The target is the macrolide export ATP-binding/permease protein MacB.

Target sequence: MIDLRGIKKIYATGDIRVIALAGVDLHVDEGEFVSIMGPSGSGKSTMMNILGCLDTPSAGEYILDGTDVSKASGNQLAVIRNQKIGFVFQGFNLLPRTTAIENVELPLLYAGVGARERKERALQALAAVGLGQRVHHKPKELSGGQQQRVAIARALATRPAIILADEPTGNLDSKSSEEVMAIFQKLHAEGNTILIVTHEPDIAEYTRRIVRFRDGHIEGDEAVANPRVANPREETDESAEKKEVAS

Starting nanobody, numbered sequentially along the chain: QVQLVESGGSLVQPGGSLRLSCAASGRTSGINGMGWFRQAPGKEREFVAAIFLKVGETNYADSAKGRFTLSRDNTKNTVYLQMNSLKPDDTAVYYCAAGVNPFLLLSGMYADYWGQGTQVTVSS

Structure prediction before any mutation:
Amino acid sequence: MIDLRGIKKIYATGDIRVIALAGVDLHVDEGEFVSIMGPSGSGKSTMMNILGCLDTPSAGEYILDGTDVSKASGNQLAVIRNQKIGFVFQGFNLLPRTTAIENVELPLLYAGVGARERKERALQALAAVGLGQRVHHKPKELSGGQQQRVAIARALATRPAIILADEPTGNLDSKSSEEVMAIFQKLHAEGNTILIVTHEPDIAEYTRRIVRFRDGHIEGDEAVANPRVANPREETDESAEKKEVAS
Amino acid sequence: QVQLVESGGSLVQPGGSLRLSCAASGRTSGINGMGWFRQAPGKEREFVAAIFLKVGETNYADSAKGRFTLSRDNTKNTVYLQMNSLKPDDTAVYYCAAGVNPFLLLSGMYADYWGQGTQVTVSS
């Protein structure tokens, strides 16, 4: 699925050169569940940008789902990002005046999927993240954890090769974080390839593999022997629906 | 294949107004979002505003809310940024941006296409 060979990233700003990645080798198979960790300045964010095809390496090779993306043109990268990568952001990035189902439908609309099929796929994706009773809610009517689950459904709807989540629990309390991690664990069990960039050690323990960055290198790459099992207490949809039905 | 051309950048006094325009040409059929970023000297490029073309919804950075308005002219394949109550802190090069996945524009992370930029300077 992912193969990085000697990946370097060097930023030059005026007379200053910063080596953000100093030669990184990493292989991720289909169906893996990987966390990428490291302190500020470790190269973690630079690696996320390269994995997401949001930046290009200064040297080395990057193969994504059989395609050498390190040699791709800007137009080819735009196609690859849109077809192969499902993004989940720390800040959710939902359209605030658009319902949950409409937010999930938008990537499918942009991919040219017809109205009947995109609505059906959006409903399925929302059900998969436990929001089947809230499809017509707008973001302001959803908790932060629920908003992130809408964003995860949006990432799934296009059936990407990988799901890339950047600090997906960073704006959430511990209860909502566990709810979101339960969804990622379920999606991994269903065969999705998932990479989570996080600085939170507790979140990394939900994954199957932890890749640790320090000073632009991979410092460690270890299997998680006993992954934490997310077991959230869910708020019932019935209590929220009673208020809306009574109006 | 997609070309974005900005215009309207100028020197203005504090409290003044400017209207930036961005014309898209070439293979624009795959563009689903357009917007504006800006970069002040010595600072990182930052998100200003974006519009989701097929939905028509606009989003603004906190620094732009209430002062800037993003609009579109469908007949000319052009977007406009009306900037009012300009402050010295608004001094930057303003870049038109466009994308296939407009949620990347909204995130402030990335655009598939960039214009060359237009300078806006706010000083007495």
């Amino acid at each position: 699925m992912i193969d990085l060979r000697g990946i370097k990233k060097i930023y030059a700003t005026g007379d200053i050169r910063v080596i953000a990645l100093a030669g990184v080798d990493l292989h991720v198979d289909e169906g893996e569940f990987v966390s990428i960790m490291g302190p500020s300045g470790s190269g973690k964010s630079t690696m996320m940008n390269i994995l997401g095809c949001l930046d290009t390496p200064s040297a080395g090779e990057y193969i994504l789902d059989g395609t050498d993306v390190s040699k791709a043109s800007g137009n080819q990268l735009a196609v690859i990002r849109n077809q192969k990568i499902g993004f989940v952001f720390q800040g959710f990035n939902l359209l605030p005046r658009t319902t949950a189902i409409e937010n999930v439908e938008l990537p499918l609309l942009y991919a040219g999927v017809g109205a009947r099929e995109r609505k059906e796929r959006a409903l399925q994706a929302l059900a998969a993240v436990g929001l089947g009773q809230r499809v017509h809610h707008k973001p302001k009517e959803l908790s932060g954890g629920q908003q992130q689950r809408v964003a995860i459904a949006r990432a799934l709807a296009t059936r990407p090769a990988i799901i890339l989540a950047d600090e997906p629990t960073g704006n959430l309390d511990s209860k909502s974080s566990e709810e979101v991690m339960a969804i990622f664990q379920k999606l991994h069990a269903e065969g999705n390839t998932i990479l989570i960039v996080t600085h939170e050690p507790d979140i990394a323990e939900y994954t199957r593999r932890i890749v640790r960055f320090r000073d632009g290198h991979i410092e460690g790459d270890e299997a998680v022997a006993n992954p934490r099992v997310a077991n959230p207490r869910e708020e019932t949809d019935e209590s929220a629906e009673k208020k809306e039905v009574a109006s | 294949q997609v070309q974005l051309v900005e215009s309207g950048g100028s020197l203005v006094q504090p409290g003044g107004s400017l209207r930036l325009s961005c014309a898209a040409s070439g293979r624009t059929s795959g563009i689903n979002g357009m917007g504006w970023f800006r970069q002040a000297p010595g600072k990182e490029r930052e998100f200003v505003a974006a519009i989701f073309l097929k939905v028509g919804e606009t989003n603004y950075a906190d620094s732009a809310k209430g002062r800037f308005t993003l609009s579109r002219d469908n007949t000319k394949n052009t977007v406009y940024l009306q900037m009012n109550s300009l402050k010295p802190d608004d001094t930057a090069v303003y870049y038109c941006a466009a994308g296939v996945n407009p949620f990347l524009l909204l995130s402030g992370m990335y655009a598939d296409y960039w214009g060359q930029g237009t300078q806006v300077t706010v000083s007495s």

Every structure and binding effect described here is a computational prediction, not a measurement.

Q: Does the binder mutant F52->H/E57->Q/L104->R improve binding to the target?

A: No, it makes predicted binding far worse. In the binder's CDR2 loop, F52 rests on target L95 and L106, while E57 hydrogen-bonds to target T98 and the R97 backbone. H52 finds no lasting partner, and Q57 makes only glancing contact. In CDR3, L104 sits against target L54, F87 and F89, a greasy patch that probably suits a charge poorly. R104 leaves it, and the binder shifts. The starting sequence remains the working design.

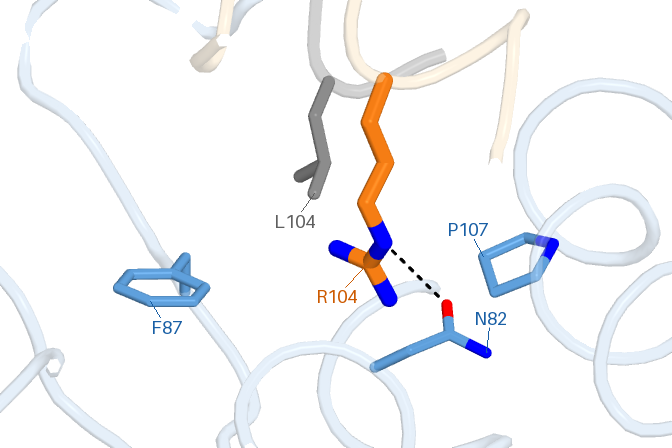
L104->R near target N82, F87 and P107, with the old binder laid onto the new pose, the old side chain gray, the new one orange and target residues blue. Dashes in these pictures mark polar contacts in a single prediction; only those that persist from model to model count as bonds in the text.

Q: Is V55->L/Y110->Q an upgrade?

A: No, it is a large predicted downgrade. Binder V55 touches target L106, and binder Y110 lies against target L54 and R81, hydrogen-bonding to the latter. The mutant cannot be placed reliably, so its contacts are unknown. Leucine may crowd its site, or glutamine may be a poor substitute for a broad ring.

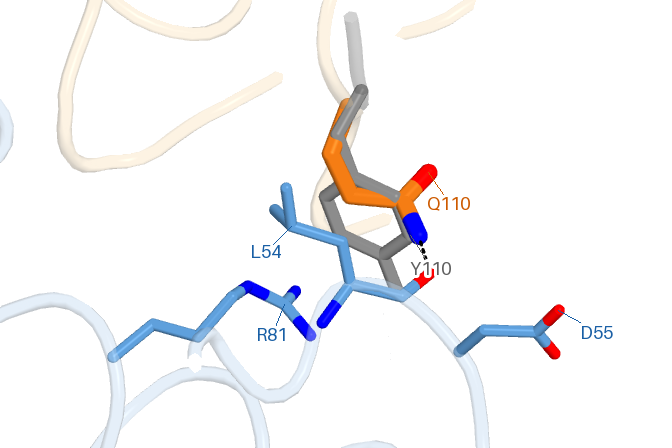
Binder Y110->Q beside target L54, D55 and R81.

Q: How would you characterise the impact of F103->I/S107->K/Y110->K on the bound state?

A: The modelled bound state is strongly destabilised, and no dependable arrangement emerges. The binder gives up the F103 ring against target L106, P107 and R154, and replaces the small S107 beside target F89 with a long, charged chain. Its other new lysine would sit near target R81, where like charges may repel.

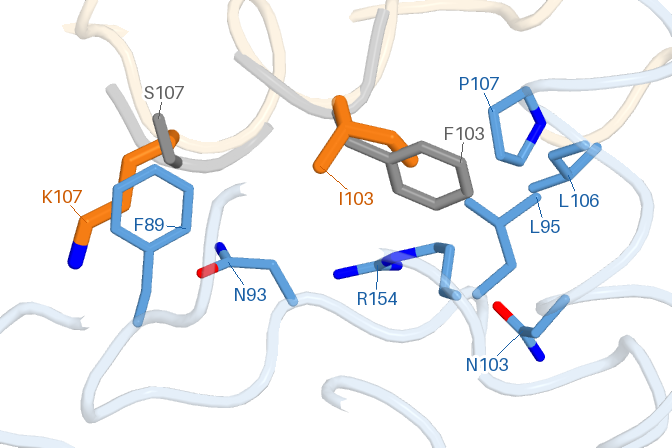
F103->I/S107->K among target F89, N93, L106, P107 and R154.

Q: Is binding impaired by F52->Y/S107->D/Y110->F?

A: Yes, predicted binding is impaired. Binder Y52 still covers target L95 and L106. Binder F110 still meets target L54 and R81 but, lacking a hydroxyl, loses the hydrogen bond to R81. Binder D107 contacts target N93 instead of F89, while binder V55, L106 and M109 lose touch with target L106, N93 and M48, respectively. Several small losses may be adding up.

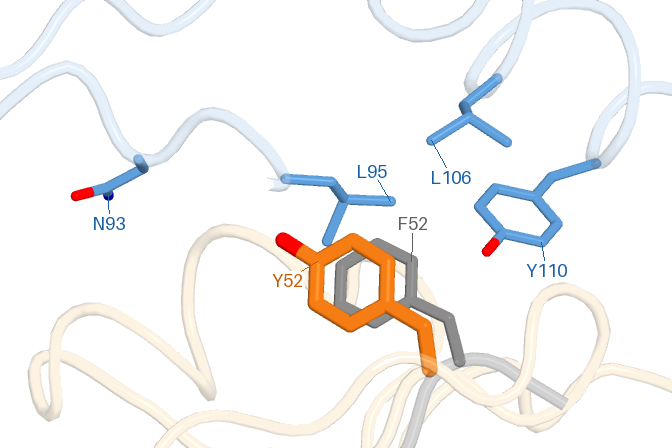
F52->Y with target N93, L95, L106 and Y110.

Q: Would E57->I/V100->N likely compromise the hold of the binder on the target?

A: Yes, the hold is expected to weaken greatly, with no clear binding position. An isoleucine side chain cannot reproduce the hydrogen bonds from binder E57 to target R97 and T98. Binder V100 leans on target N82, and asparagine may fit there less well than branched valine.

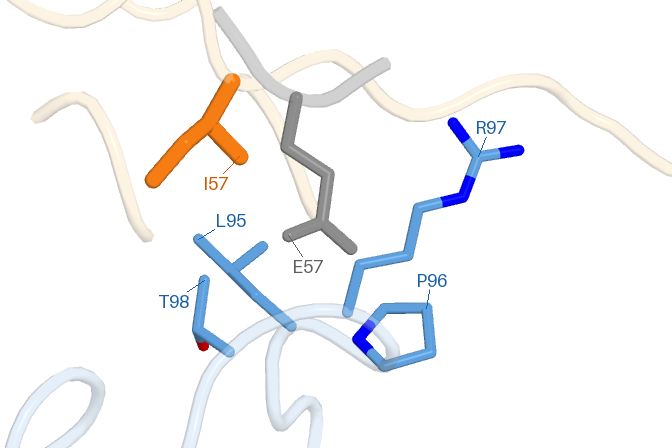
E57->I beside target L95, P96, R97 and T98.

Q: Does F103->L/D112->Q/Y113->Q improve binding to the target?

A: No, computed binding is far worse, and the mutant's placement is uncertain. Neutral glutamine cannot keep the salt bridge between binder D112 and target R81. The binder also loses its F103 ring and the Y113 side chain that hydrogen-bonds to target N75. Any of these could matter.

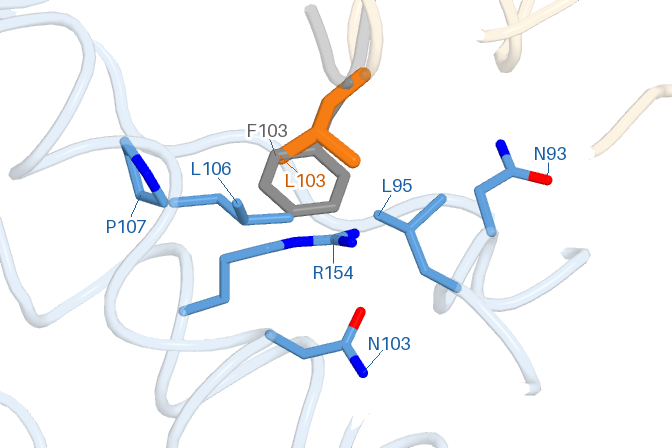
F103->L among target N93, L95, L106, P107 and R154.

Q: Is F52->W/E57->D/S107->M an upgrade?

A: No, the prediction is a steep downgrade, without a trustworthy complex to inspect. Size may be the difficulty. Tryptophan needs more room against target L95 and L106, aspartate has less reach toward target R97 and T98, and methionine adds bulk beside target F89.

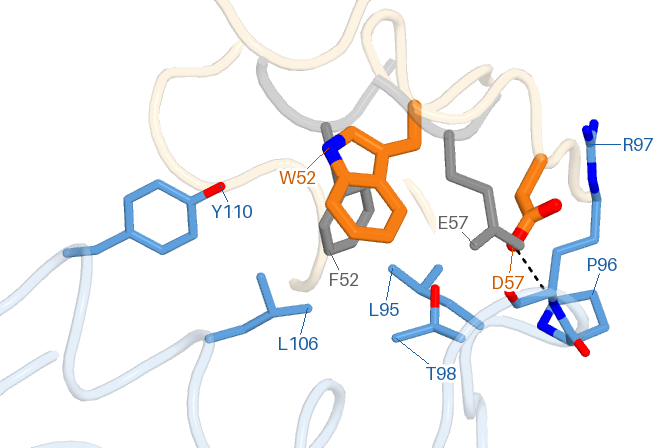
F52->W/E57->D with target L95, R97, T98, L106 and Y110.

Q: What does F52->M/E57->W do to the bound state?

A: It is predicted to destabilise it greatly, leaving the new contacts unresolved. A flexible chain replaces the binder's flat ring on target L95 and L106, and a bulky ring replaces its acid beside target R97 and T98. This plausibly disturbs both packing and hydrogen bonding in CDR2.

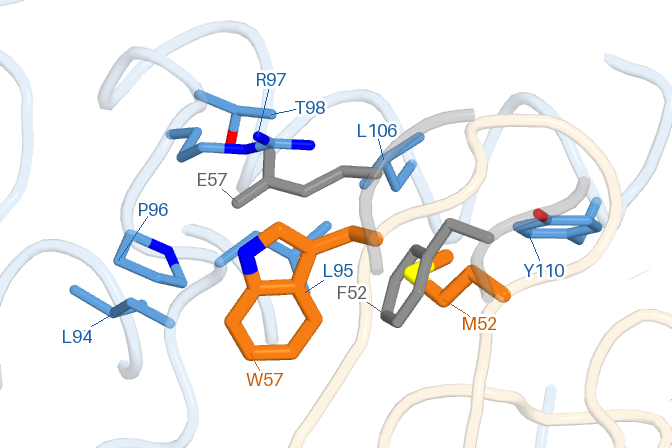
F52->M/E57->W near target L95, R97, T98 and L106.

Q: Is binding impaired by N32->H/E57->Y?

A: Yes, modelled binding is severely impaired, and the binder has no well-defined seat. Binder N32, in CDR1, lies against target Y110, where histidine would take more space. Tyrosine at binder position 57 removes a negative charge near target R97 and may be too large to preserve the hydrogen bonds there.

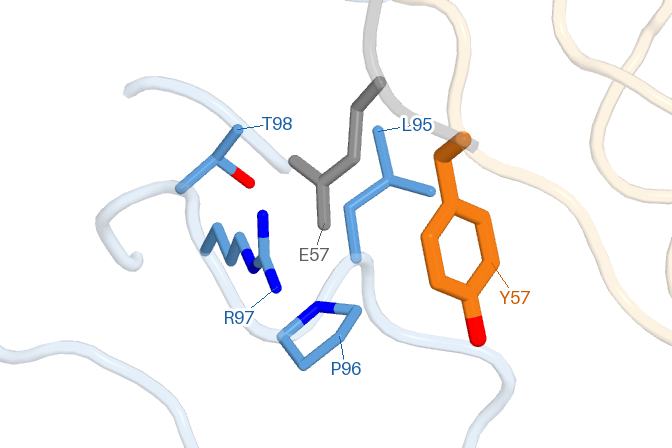
E57->Y alongside target L95, P96, R97 and T98.

Q: Would F103->Y/L104->M/L106->T likely compromise the binder's hold?

A: Unlikely; the hold is predicted to tighten. Binder Y103 keeps the ring's contacts with target L106, P107 and R154, adds hydrogen bonds to the side chain and backbone of target N103, and bonds through its own backbone to target N93. Binder M104 covers target L54, F87 and F89 as leucine does. Binder T106 turns simple contact with target N93 into a hydrogen bond, a natural pairing of hydroxyl and amide.

Elsewhere, binder F52 reaches target Y110, while binder E57 loses its bond to target T98. Adding polar partners while keeping the greasy contacts may explain the gain, though no single mutation can be credited. All three are carried into the working design.

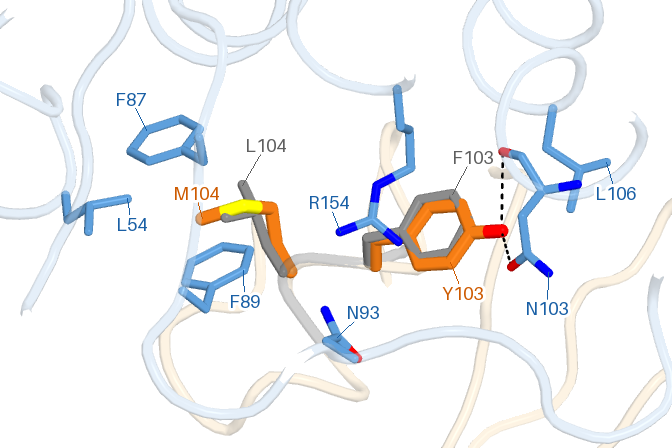
F103->Y/L104->M with target L54, F87, F89, N93, N103 and R154.

Q: Does Y103->F/Y110->D improve binding to the target?

A: No, predicted binding is worse than for the new working design. Binder F103 keeps the backbone bond to target N93 and most of its packing, but loses the bonds to target N103. Binder D110 only grazes target L54 and no longer meets R81, despite their opposite charges. Aspartate may be too short to replace the ring, although the two mutations are not separated here.

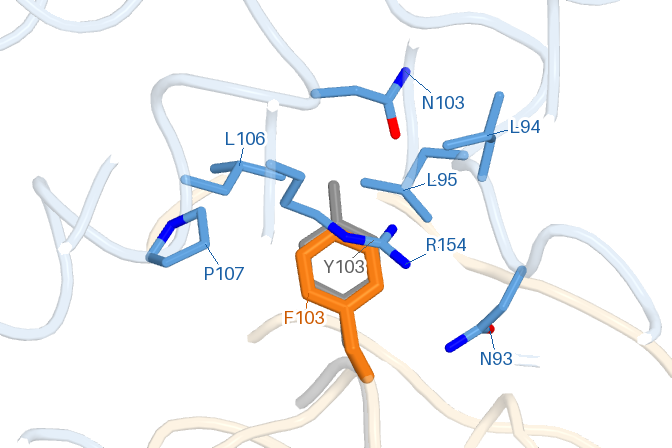
Binder Y103->F among target N93, N103, L106, P107 and R154.

Q: Is N32->W/Y103->N an upgrade?

A: No, it is a major computed downgrade, with no credible bound geometry. Tryptophan may be too bulky beside target Y110. Asparagine can form hydrogen bonds, but lacks the reach and surface that binder Y103 presents to target L106, P107 and R154.

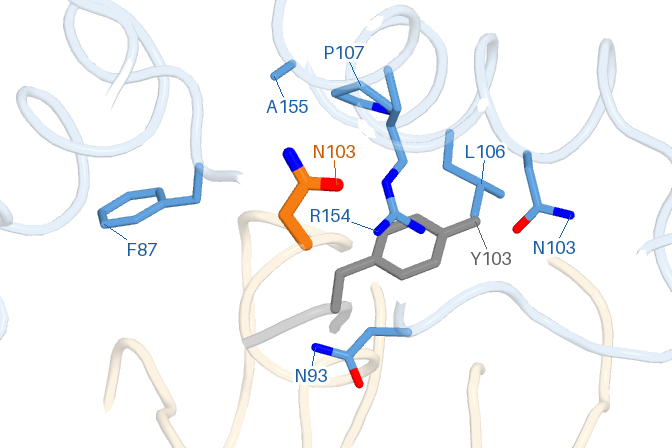
Binder Y103->N near target F87, N93, N103, L106 and R154.

Q: How would you characterise the impact of Y103->R/D112->N/Y113->V on the bound state?

A: The predicted bound state is heavily destabilised and too uncertain to yield contacts. Arginine would bring positive charge close to target R154, which is probably unfavourable. Asparagine gives up the salt bridge to target R81, and valine has no hydroxyl to offer target N75.

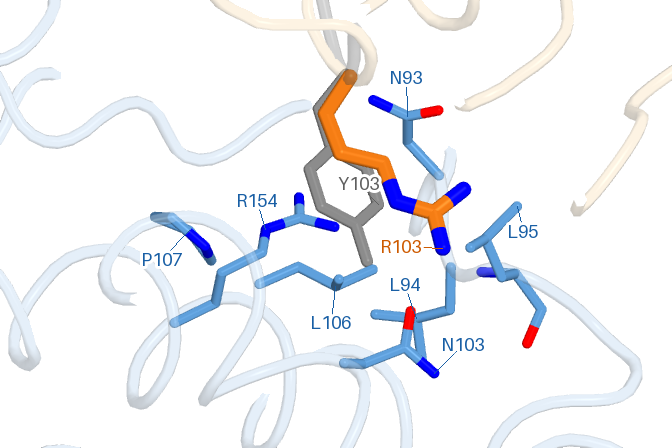
Y103->R, laid onto the earlier design's pose, with target N93, N103, L106 and R154.

Q: Is binding impaired by F52->R/S107->L?

A: Yes, it is expected to be badly impaired, and no convincing complex is found. Binder F52 now lies against target L95, L106 and Y110, a largely nonpolar surface that probably prefers a phenyl ring to a charge. Leucine may also overfill the space that binder S107 occupies beside target F89.

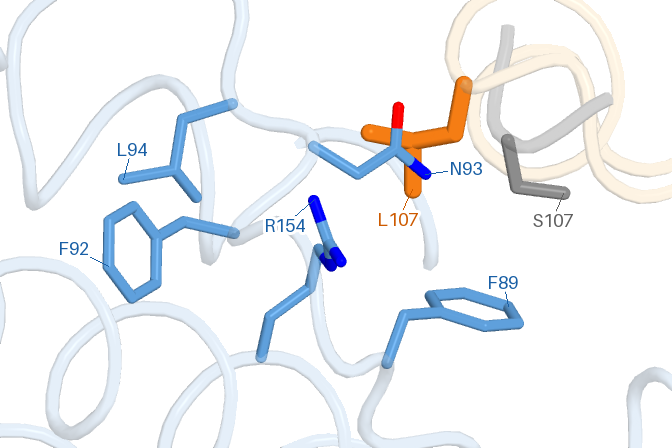
S107->L, laid onto the earlier design's pose, with target F89, F92, N93 and R154.

Q: Would N32->I/K54->I/Y110->M likely compromise the hold on the target?

A: Yes, the modelled hold is much weaker. Binder I32 meets target L106 instead of Y110, and binder I54 keeps target L109 but also loses target Y110. Binder M110 retains target L54 without R81. The whole binder shifts, gaining some contacts but separating its F52 from target Y110 and its V55 from target L106. Extra hydrophobicity seems not to make up for the altered fit.

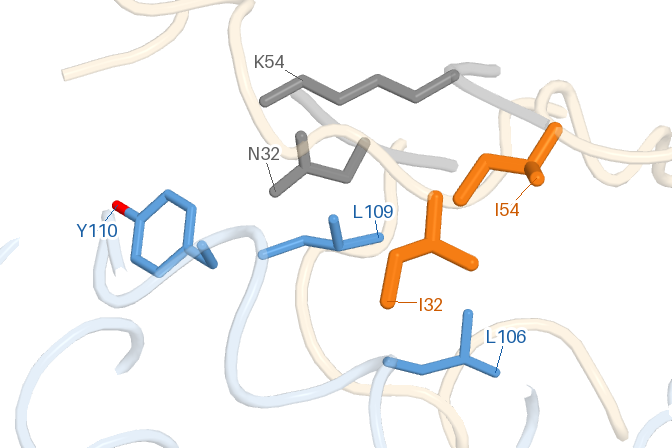
N32->I/K54->I beside target L106, L109 and Y110.

Q: Does Y103->F/M109->R improve binding to the target?

A: Yes, predicted binding improves. Binder M109 touches target M48, L54 and F89. R109 keeps M48 and F89, and adds a hydrogen bond to target N49 and a salt bridge to target D166. Arginine plausibly suits this spot because its long stem covers nonpolar surface while its tip reaches polar partners.

Binder F103 loses the bonds to target N103 but keeps its backbone bond to target N93 and nestles against target L95, L106 and R154. Binder Y110 also recovers the starting design's hydrogen bond to target R81. The new charge pair is an attractive explanation, but neither mutation is tested alone. Both enter the working design.

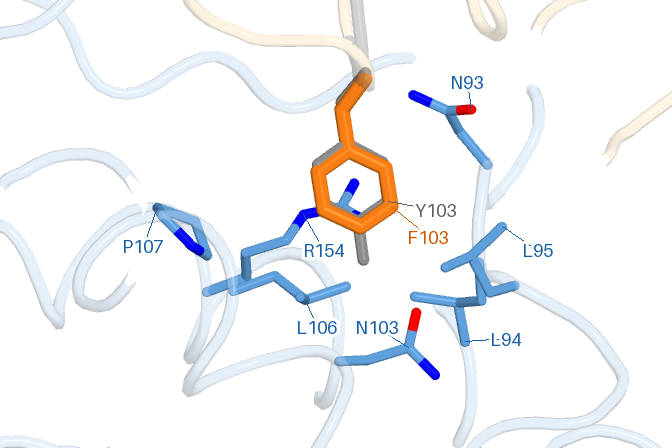
Binder Y103->F with target N93, L95, N103, L106 and R154.

Q: Is N59->S/P102->L an upgrade?

A: No, it is a sharp predicted downgrade, and the binder's position becomes unclear. Binder N59 only brushes target L94, so its contacts explain little. Binder P102 rests on target Y110, and its rigid ring may also shape CDR3 in a way that leucine cannot. The working design is unchanged.

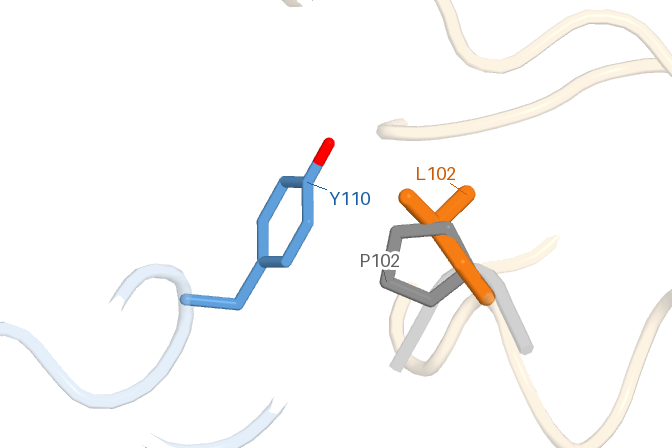
P102->L beside target Y110.

Q: Which design comes out best overall?

A: It is the starting nanobody with L104->M/L106->T/M109->R, position 103 having returned to phenylalanine. It is predicted to bind far better than the start, and its interface is modelled with confidence.

Final sequence: QVQLVESGGSLVQPGGSLRLSCAASGRTSGINGMGWFRQAPGKEREFVAAIFLKVGETNYADSAKGRFTLSRDNTKNTVYLQMNSLKPDDTAVYYCAAGVNPFMLTSGRYADYWGQGTQVTVSS

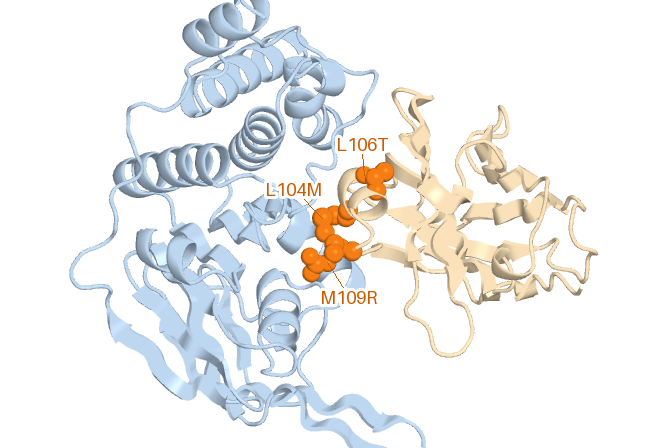
The whole final complex, with the target pale blue, the binder pale orange and the side chains that differ from the start as orange spheres.

Q: What does this target want from a binder?

A: The predictions favour nonpolar packing bordered by well-placed polar groups, although every mutant combines changes, so preferences at single positions are inferences. CDR3 carries much of the interface. It does best with phenylalanine or tyrosine at 103 against target L106 and R154, and a nonpolar chain such as methionine at 104 against target F87 and F89. The best design pairs binder T106 with target N93, keeps a small serine at 107, and extends binder R109 to target N49 and D166. Binder Y110 and D112 hold target R81, and binder Y113 bonds to target N75.

In CDR2, the predictions favour keeping F52 on target L95 and L106, V55 on target L106, and E57 beside target R97, with which it forms a salt bridge in the final design. Binder N32, F52, K54 and P102 together surround target Y110.

The changes to avoid are those that appear only in mutants predicted to bind worse: positive charge at binder 52, 103 or 104, loss of the ring at 102, 103, 110 or 113, larger side chains at 32 or 107, and replacement of the acids at 57 and 112. New charge looks most useful where it can reach a partner while preserving most of the packing around it.